# Reading a nanobody interface on D-dopachrome decarboxylase

The target is D-dopachrome decarboxylase from the lancelet Branchiostoma.

Target sequence: MPLAHIKTNLSPDQFSDDFMKETSQMIAELLEKEEWRVTVHVDAGQRMLRAGSFEPYIQFEIAAIKSFDDEADKEKYSKAFFDYLSEKLPVKYDRIVVIFHRLASEDVGIKGTLNSILVKK

The site is a glutamate-rich surface: a helix running through Glu22, Gln25, Met26 and Glu29, the stretch from Glu32 to Glu35, and a neighbouring helix bearing Lys76 and Tyr84. The binder is a nanobody, numbered sequentially rather than by an antibody scheme.

Starting binder: QVQLQESGGGLVQAGGSLRLSCAASGSVSTIGIYGWYRQAPGKQRELVAHSPKYAPPEYADSVKGRFTISRDNAKNTVYLQMNSLKPEDTAVYYCNAKDFLSRDGRQEYWGQGTQVTVSS

This is the structural model for those sequences.
């Protein structure tokens, strides 16, 4: 259940449907999760000040179950996300922040119950 | 649907080299990860190397610095260059492909395996 949230001062027109689909596929392949489990949410056009500058900035937050337990894995993912975002969008490498959120299976509600209950039964 | 065909196995003396090939055919455009696994007699199948799409190749500790995974995208072929071979590298080597983009199709594919035997 990867949940990706892009928060940025970049214009909404930087985020086409093709970008949304490509980002979903990139996340699925990088995290080795089936794409139908991926959500991509973009908050564009936000007022953001980073390091005293209003220049383009991206805060990429991603939450997942069991994907972020290992520091070495997260370092690999961080580099992949930095490379991907700086290639696809007009943002400098030093104006990207990636934040990983570890989700417990019991903290995720789905199908009217908990993910932890579904995987046990 | 994806088919994987391994080749290049055989008998080699310790310290020698072999290059394994895996030709992929079928619906290969959605494959995100190619890898090599091996299984020695009486042991479980273990990862040797894999090549993710969005990250550098990764290797088992026992083969780091001796083995290299690579791809020829024009031929849809994945290679395992095995140098400085040791008797403990003796195993059946399997090509593996993973597809994370298919919702309703088979998501993991295996080749038939190729025997590598390293003599003292």
């Amino acid at each position: 259940m990867p949940l990706a949230h892009i928060k940025t001062n970049l214009s909404p027109d930087q985020f086409s449907d093709d970008f949304m689909k490509e980002t979903s596929q990139m996340i699925a392949e990088l995290l080795e999760k089936e794409e139908w489990r991926v959500t991509v949410h973009v908050d564009a056009g936000q007022r953001m000040l980073r390091a005293g500058s209003f220049e383009p900035y991206i805060q990429f937050e991603i939450a997942a179950i069991k994907s972020f337990d290992d520091e070495a894995d997260k370092e690999k993912y961080s580099k992949a996300f930095f490379d991907y975002l700086s290639e696809k969008l007009p943002v400098k490498y030093d104006r990207i922040v990636v934040i990983f959120h570890r989700l417990a299976s019991e903290d995720v509600g789905i199908k009217g119950t908990l993910n932890s209950i579904l995987v046990k039964k | 649907q994806v088919q994987l065909q391994e080749s290049g196995g055989g008998l080699v003396q310790a310290g020698g080299s072999l290059r394994l090939s895996c030709a992929a055919s079928g619906s290969v455009s959605t494959i995100g990860i190619y890898g090599w696994y091996r299984q020695a007699p009486g042991k479980q199948r273990e990862l040797v190397a894999h090549s993710p799409k969005y990250a550098p190749p990764e290797y088992a500790d026992s083969v780091k610095g001796r083995f290299t995974i690579s791809r020829d995208n024009a031929k849809n072929t994945v290679y395992l260059q095995m140098n400085s071979l040791k008797p403990e590298d003796t195993a059946v080597y399997y090509c593996n492909a993973k597809d994370f983009l298919s919702r309703d199709g088979r998501q993991e594919y295996w080749g038939q395996g190729t025997q590598v035997t390293v003599s003292s």

All structures and binding effects here are computed and would need confirming by experiment.

## CDR2 and the acidic surface

Problem: We need a binder at least as good as the starting design. Does P52V clear that bar?

Solution: Yes, it is predicted to surpass it. In the binder's CDR2, Pro52 has no steady contact, while valine grazes target Glu29 and Leu30. The interface also shifts: binder Phe100 and Arg106 gain contact with target Glu34, while the binder loses Lys53's salt bridge to Glu29, Arg103's packing on Trp36 and Gln107's on Glu34. Removing proline may let the loop settle differently. Val52 is carried forward.

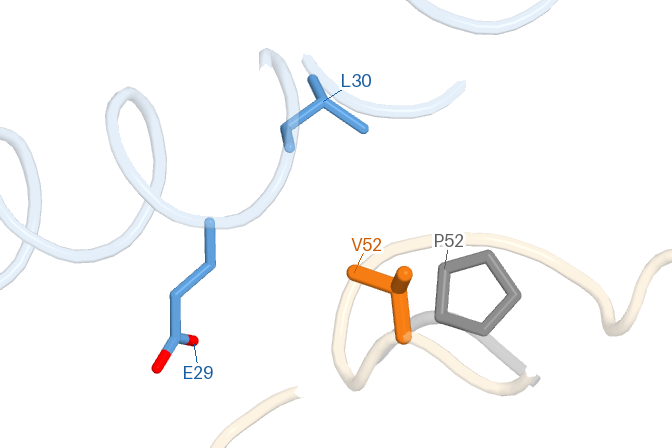
P52V beside target Glu29 and Leu30, with the old side chain gray, the new one orange and target residues blue. Dashes in these pictures mark polar contacts in a single prediction; some don't hold up in repeat predictions, and the text doesn't count them.

Problem: Would H50Y/R103P outcompete the best design so far?

Solution: Yes, by prediction it would. Binder His50 only brushes target Glu32, whereas the longer tyrosine packs against it and forms a hydrogen bond. CDR3 position 103 has no steady contact before or after. Tyrosine is the likelier contributor, though neither replacement is tested alone. Both are kept.

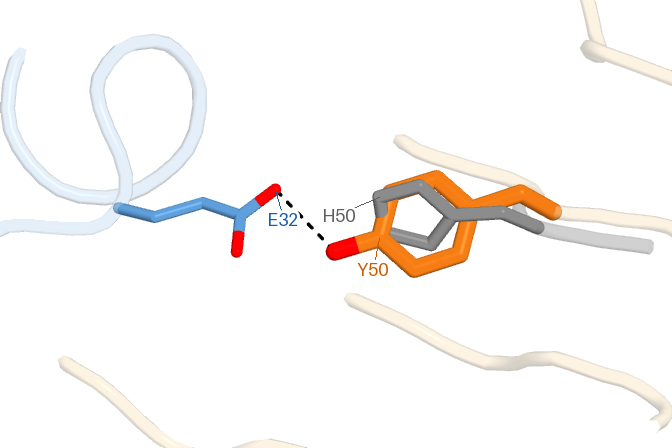
H50Y beside target Glu32.

## CDR3 and CDR1 along the helix

Problem: Does L101F push affinity up or down?

Solution: Sharply down, in the prediction. Leu101, in the binder's CDR3, nestles against target Gln25, Glu29 and Glu35. With phenylalanine, no reliable binding arrangement emerges, suggesting that the rigid ring fits this space poorly.

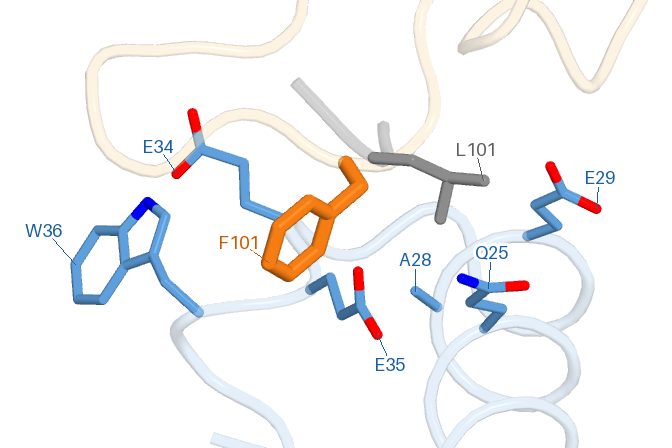
L101F laid onto the earlier design's pose, with target Gln25, Glu29 and Glu35.

Problem: What consequence does T30I/G105P have for binding?

Solution: Predicted binding weakens. CDR1 position 30 grazes target Glu29 either way, while CDR3 position 105 loses its light touch on Glu34 and Trp36. Binder Gln107 displaces Arg106 as a partner of Glu34, and binder Gly32 gains a backbone hydrogen bond to Glu29. Proline may constrain the loop, but the two effects cannot be separated.

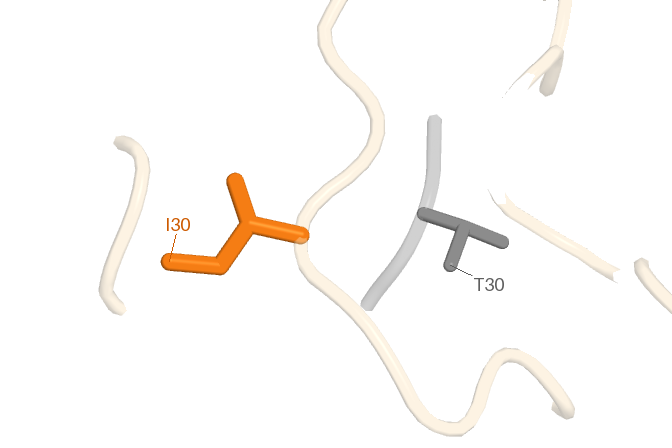
T30I, with the old binder laid onto the new pose and no target residue near enough to draw.

## Between the helices and along the loop

Problem: What happens to binding when the binder carries Y54W?

Solution: It is predicted to improve. Tyr54 in CDR2 rests on target Met26 and Tyr84. Tryptophan keeps these contacts, reaches Glu22 and hydrogen-bonds to Glu29, against which binder Val52 now packs. The larger ring plausibly covers more nonpolar surface while offering its NH to the carboxylate. Trp54 is carried forward.

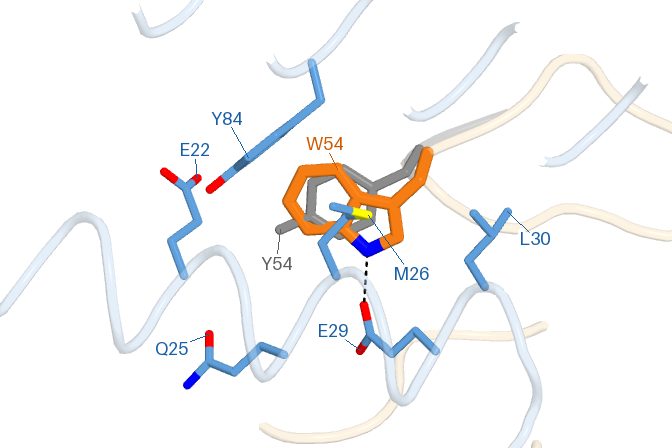
Y54W among target Glu22, Met26, Glu29 and Tyr84.

Problem: How would L101Q change the binder's engagement with the target?

Solution: It greatly weakens modelled engagement. Glutamine still touches target Gln25 and hydrogen-bonds to Glu29, but gives up leucine's packing on Glu29 and Glu35. Neither that bond nor binder Phe100's new contact with Ala28 appears to compensate.

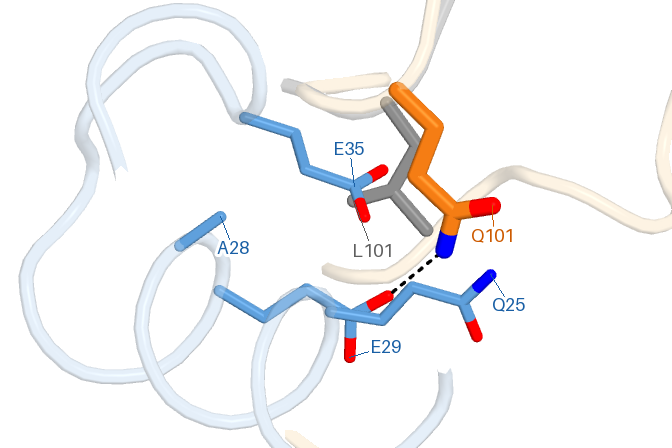
L101Q beside target Gln25, Glu29 and Glu35.

Problem: Does F100I at least match the best design so far?

Solution: No, it is predicted to fall far short. Phe100 in CDR3 lies along target Glu32, Lys33 and Glu34, and its backbone hydrogen-bonds to that of Glu35. The isoleucine mutant has no dependable pose, so hydrophobicity alone seems insufficient; the broad ring probably matters.

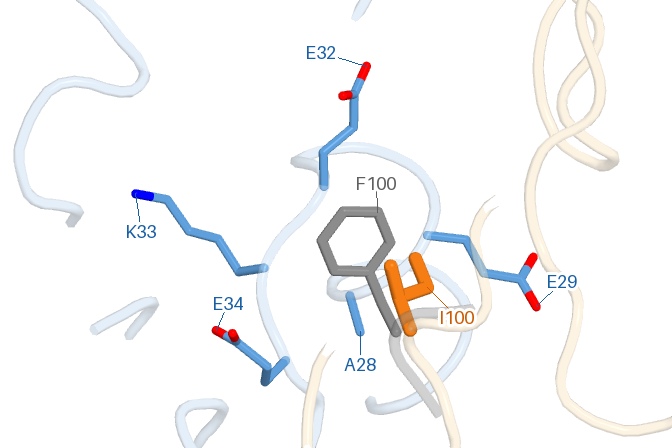
F100I beside target Glu32, Lys33 and Glu34.

Problem: Would W54Y/L101G outcompete the best design so far?

Solution: No, it is expected to lose badly. It removes tryptophan's extra reach and the whole leucine side chain, and cannot be placed confidently on the target. Earlier designs dock with Tyr54, so suspicion falls mainly on Gly101.

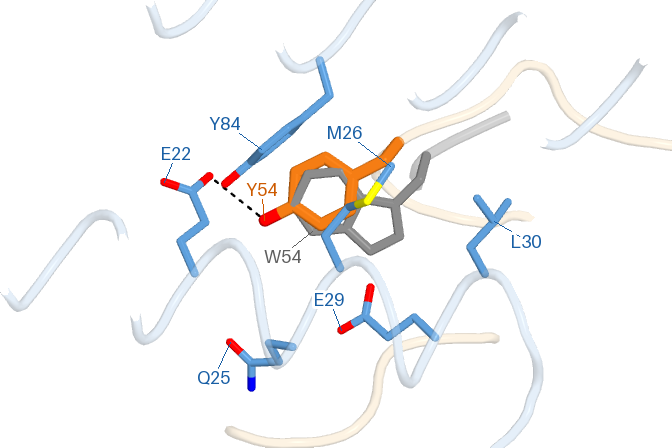
W54Y among target Glu22, Met26, Glu29 and Tyr84.

## Around target Glu29

Problem: Which way does G32H move affinity?

Solution: Down, according to the prediction. The binder's Gly32, in CDR1, scarcely meets target Glu29; histidine packs on it and hydrogen-bonds to it. However, neighbouring Ile33 loses its packing on target Glu32. The added bulk may unsettle CDR1, costing more than the new bond earns.

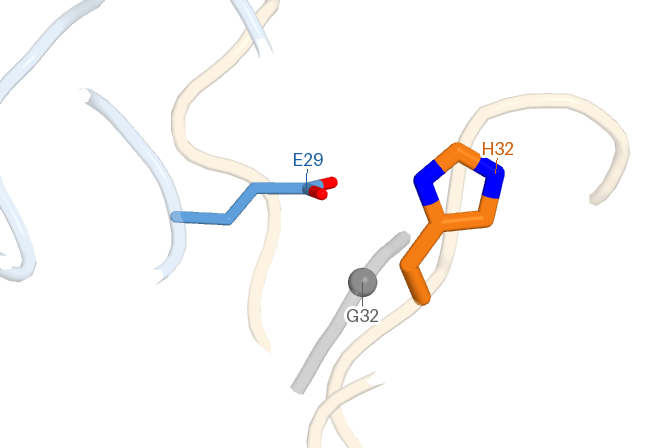
G32H beside target Glu29.

Problem: What does L101V do to binding?

Solution: Computed binding becomes weaker. Valine retains contact with target Gln25 and Glu29 but not Glu35. It seems to offer suitable chemistry with too little reach.

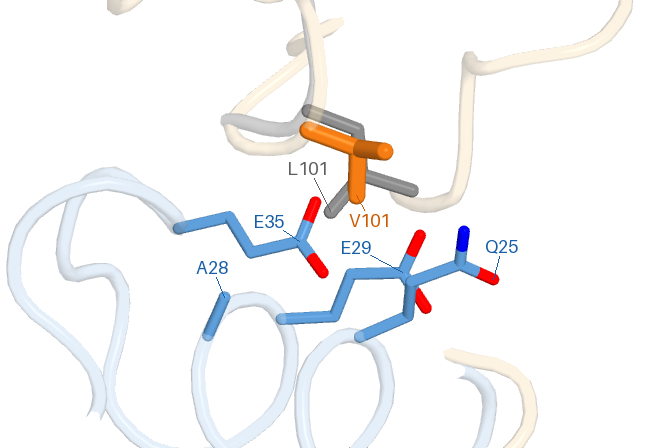
L101V beside target Gln25, Glu29 and Glu35.

Problem: What happens when the binder carries V52D/W54H?

Solution: Predicted binding deteriorates severely, and no trustworthy pose remains. Aspartate would put negative charge where valine packs on target Glu29, and histidine offers a smaller ring to Met26 and Tyr84. Either could be responsible.

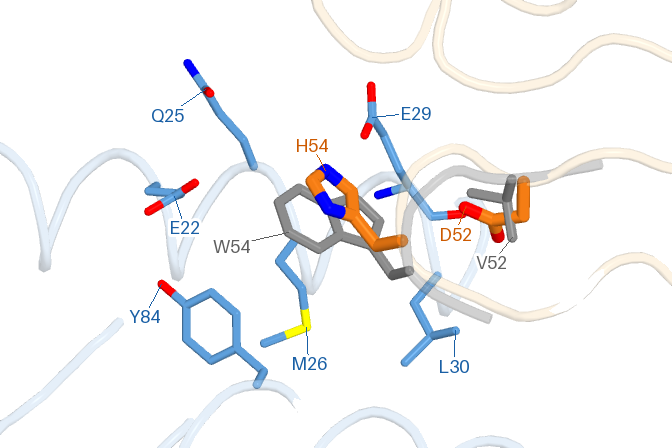
V52D/W54H laid onto the earlier design's pose, with target Glu22, Met26, Glu29 and Tyr84.

## The stretch from Glu32 to Glu35 and its flanks

Problem: How would L101T/R106K change engagement?

Solution: The model has it weakening greatly. Threonine touches target Gln25 and Glu35 but misses Glu29. CDR3's Lys106 keeps the backbone hydrogen bond to Glu34 without arginine's packing. Binder Lys98 also loses its salt bridge to target Glu32, and Phe100 its contact with Glu34. CDR3 appears to loosen, though we cannot apportion the blame.

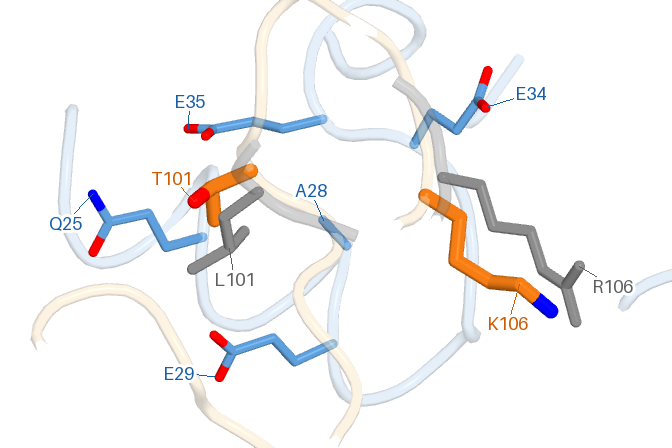
L101T/R106K with target Gln25, Glu29, Glu34 and Glu35.

Problem: Does G32D/Y50T meet the standard of the best design so far?

Solution: No, it is predicted to miss by a wide margin, with no convincing pose. Aspartate would sit near the like-charged target Glu29, while threonine is probably too short to reproduce Tyr50's hold on target Glu32. Both may contribute.

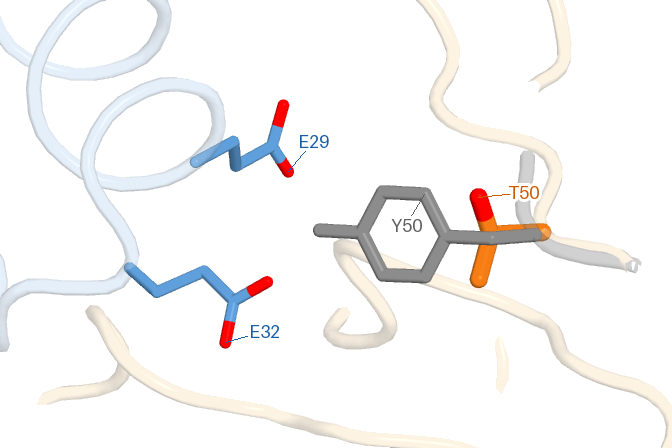
Y50T laid onto the earlier design's pose, with target Glu29 and Glu32.

Problem: Would A55D/F100D win a contest with the best design so far?

Solution: No, it is expected to lose heavily, and its placement is uncertain. CDR2's Ala55 packs on target Lys76, which might welcome an aspartate. But Asp100 would swap a ring for negative charge beside target Glu32 and Glu34. That is the likelier cause, though unproven.

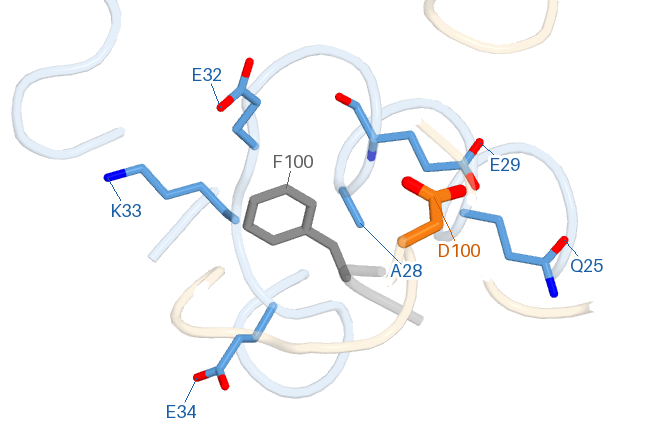
F100D laid onto the earlier design's pose, with target Glu32, Lys33 and Glu34.

## The face of the helix

Problem: Does L101W raise or lower affinity?

Solution: It lowers predicted affinity greatly, leaving no credible pose. Like phenylalanine, tryptophan is probably too bulky for leucine's place among target Gln25, Glu29 and Glu35.

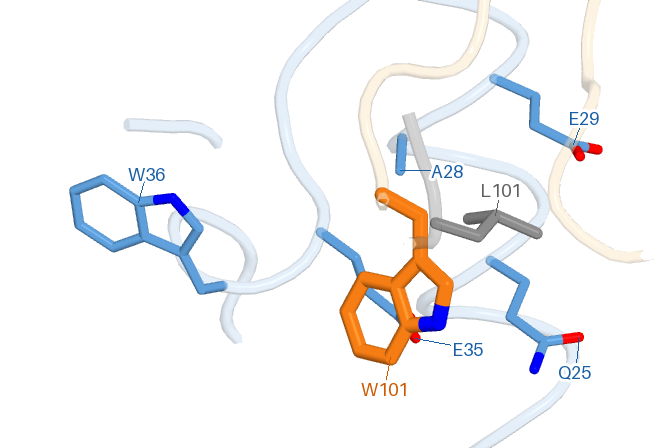
L101W laid onto the earlier design's pose, with target Gln25, Glu29 and Glu35.

Problem: What consequence does W54Q have?

Solution: Modelled binding becomes far weaker, with no well-defined complex. Glutamine could donate a hydrogen bond to target Glu29, but lacks a ring to cover Met26 and Tyr84. That packing thus seems central to tryptophan's role.

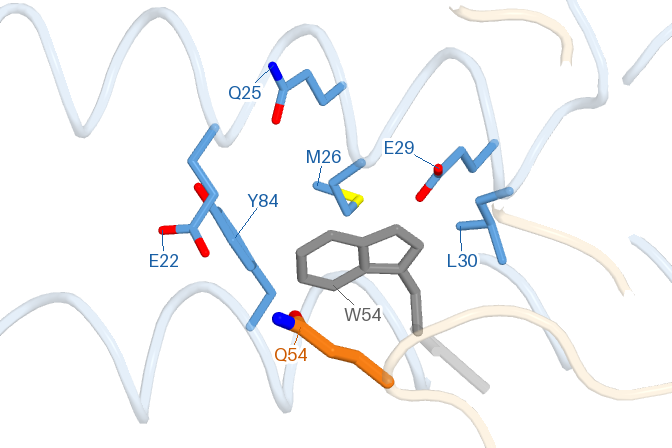
W54Q laid onto the earlier design's pose, with target Glu22, Met26, Glu29 and Tyr84.

## What this target wants

The best design overall carries H50Y/P52V/Y54W/R103P. It is predicted to bind far better than the start, with a confidently modelled interface.

Final binder: QVQLQESGGGLVQAGGSLRLSCAASGSVSTIGIYGWYRQAPGKQRELVAYSVKWAPPEYADSVKGRFTISRDNAKNTVYLQMNSLKPEDTAVYYCNAKDFLSPDGRQEYWGQGTQVTVSS

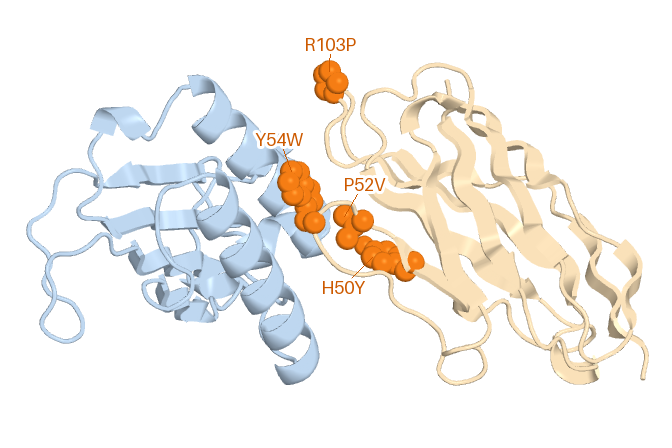
The whole final complex, target pale blue and binder pale orange, with side chains that differ from the start as orange spheres.

The predictions favor close packing, even on this acidic surface. In the binder, they favor tryptophan at 54 over target Met26 and Tyr84, valine at 52 against Glu29, and tyrosine at 50 bonding to Glu32. CDR3 does best with phenylalanine at 100 along the target loop and leucine at 101, where every larger, smaller or polar alternative tried fares worse.

Supporting contacts join binder Lys98 and Ile33 to target Glu32, Arg106 to Glu34, and Ala55 and Glu58 to Lys76. The predictions argue against bulk at binder position 32 and against trading packing for a hydrogen bond. They also suggest avoiding aspartate near the target's glutamates, although it is tested only alongside other replacements.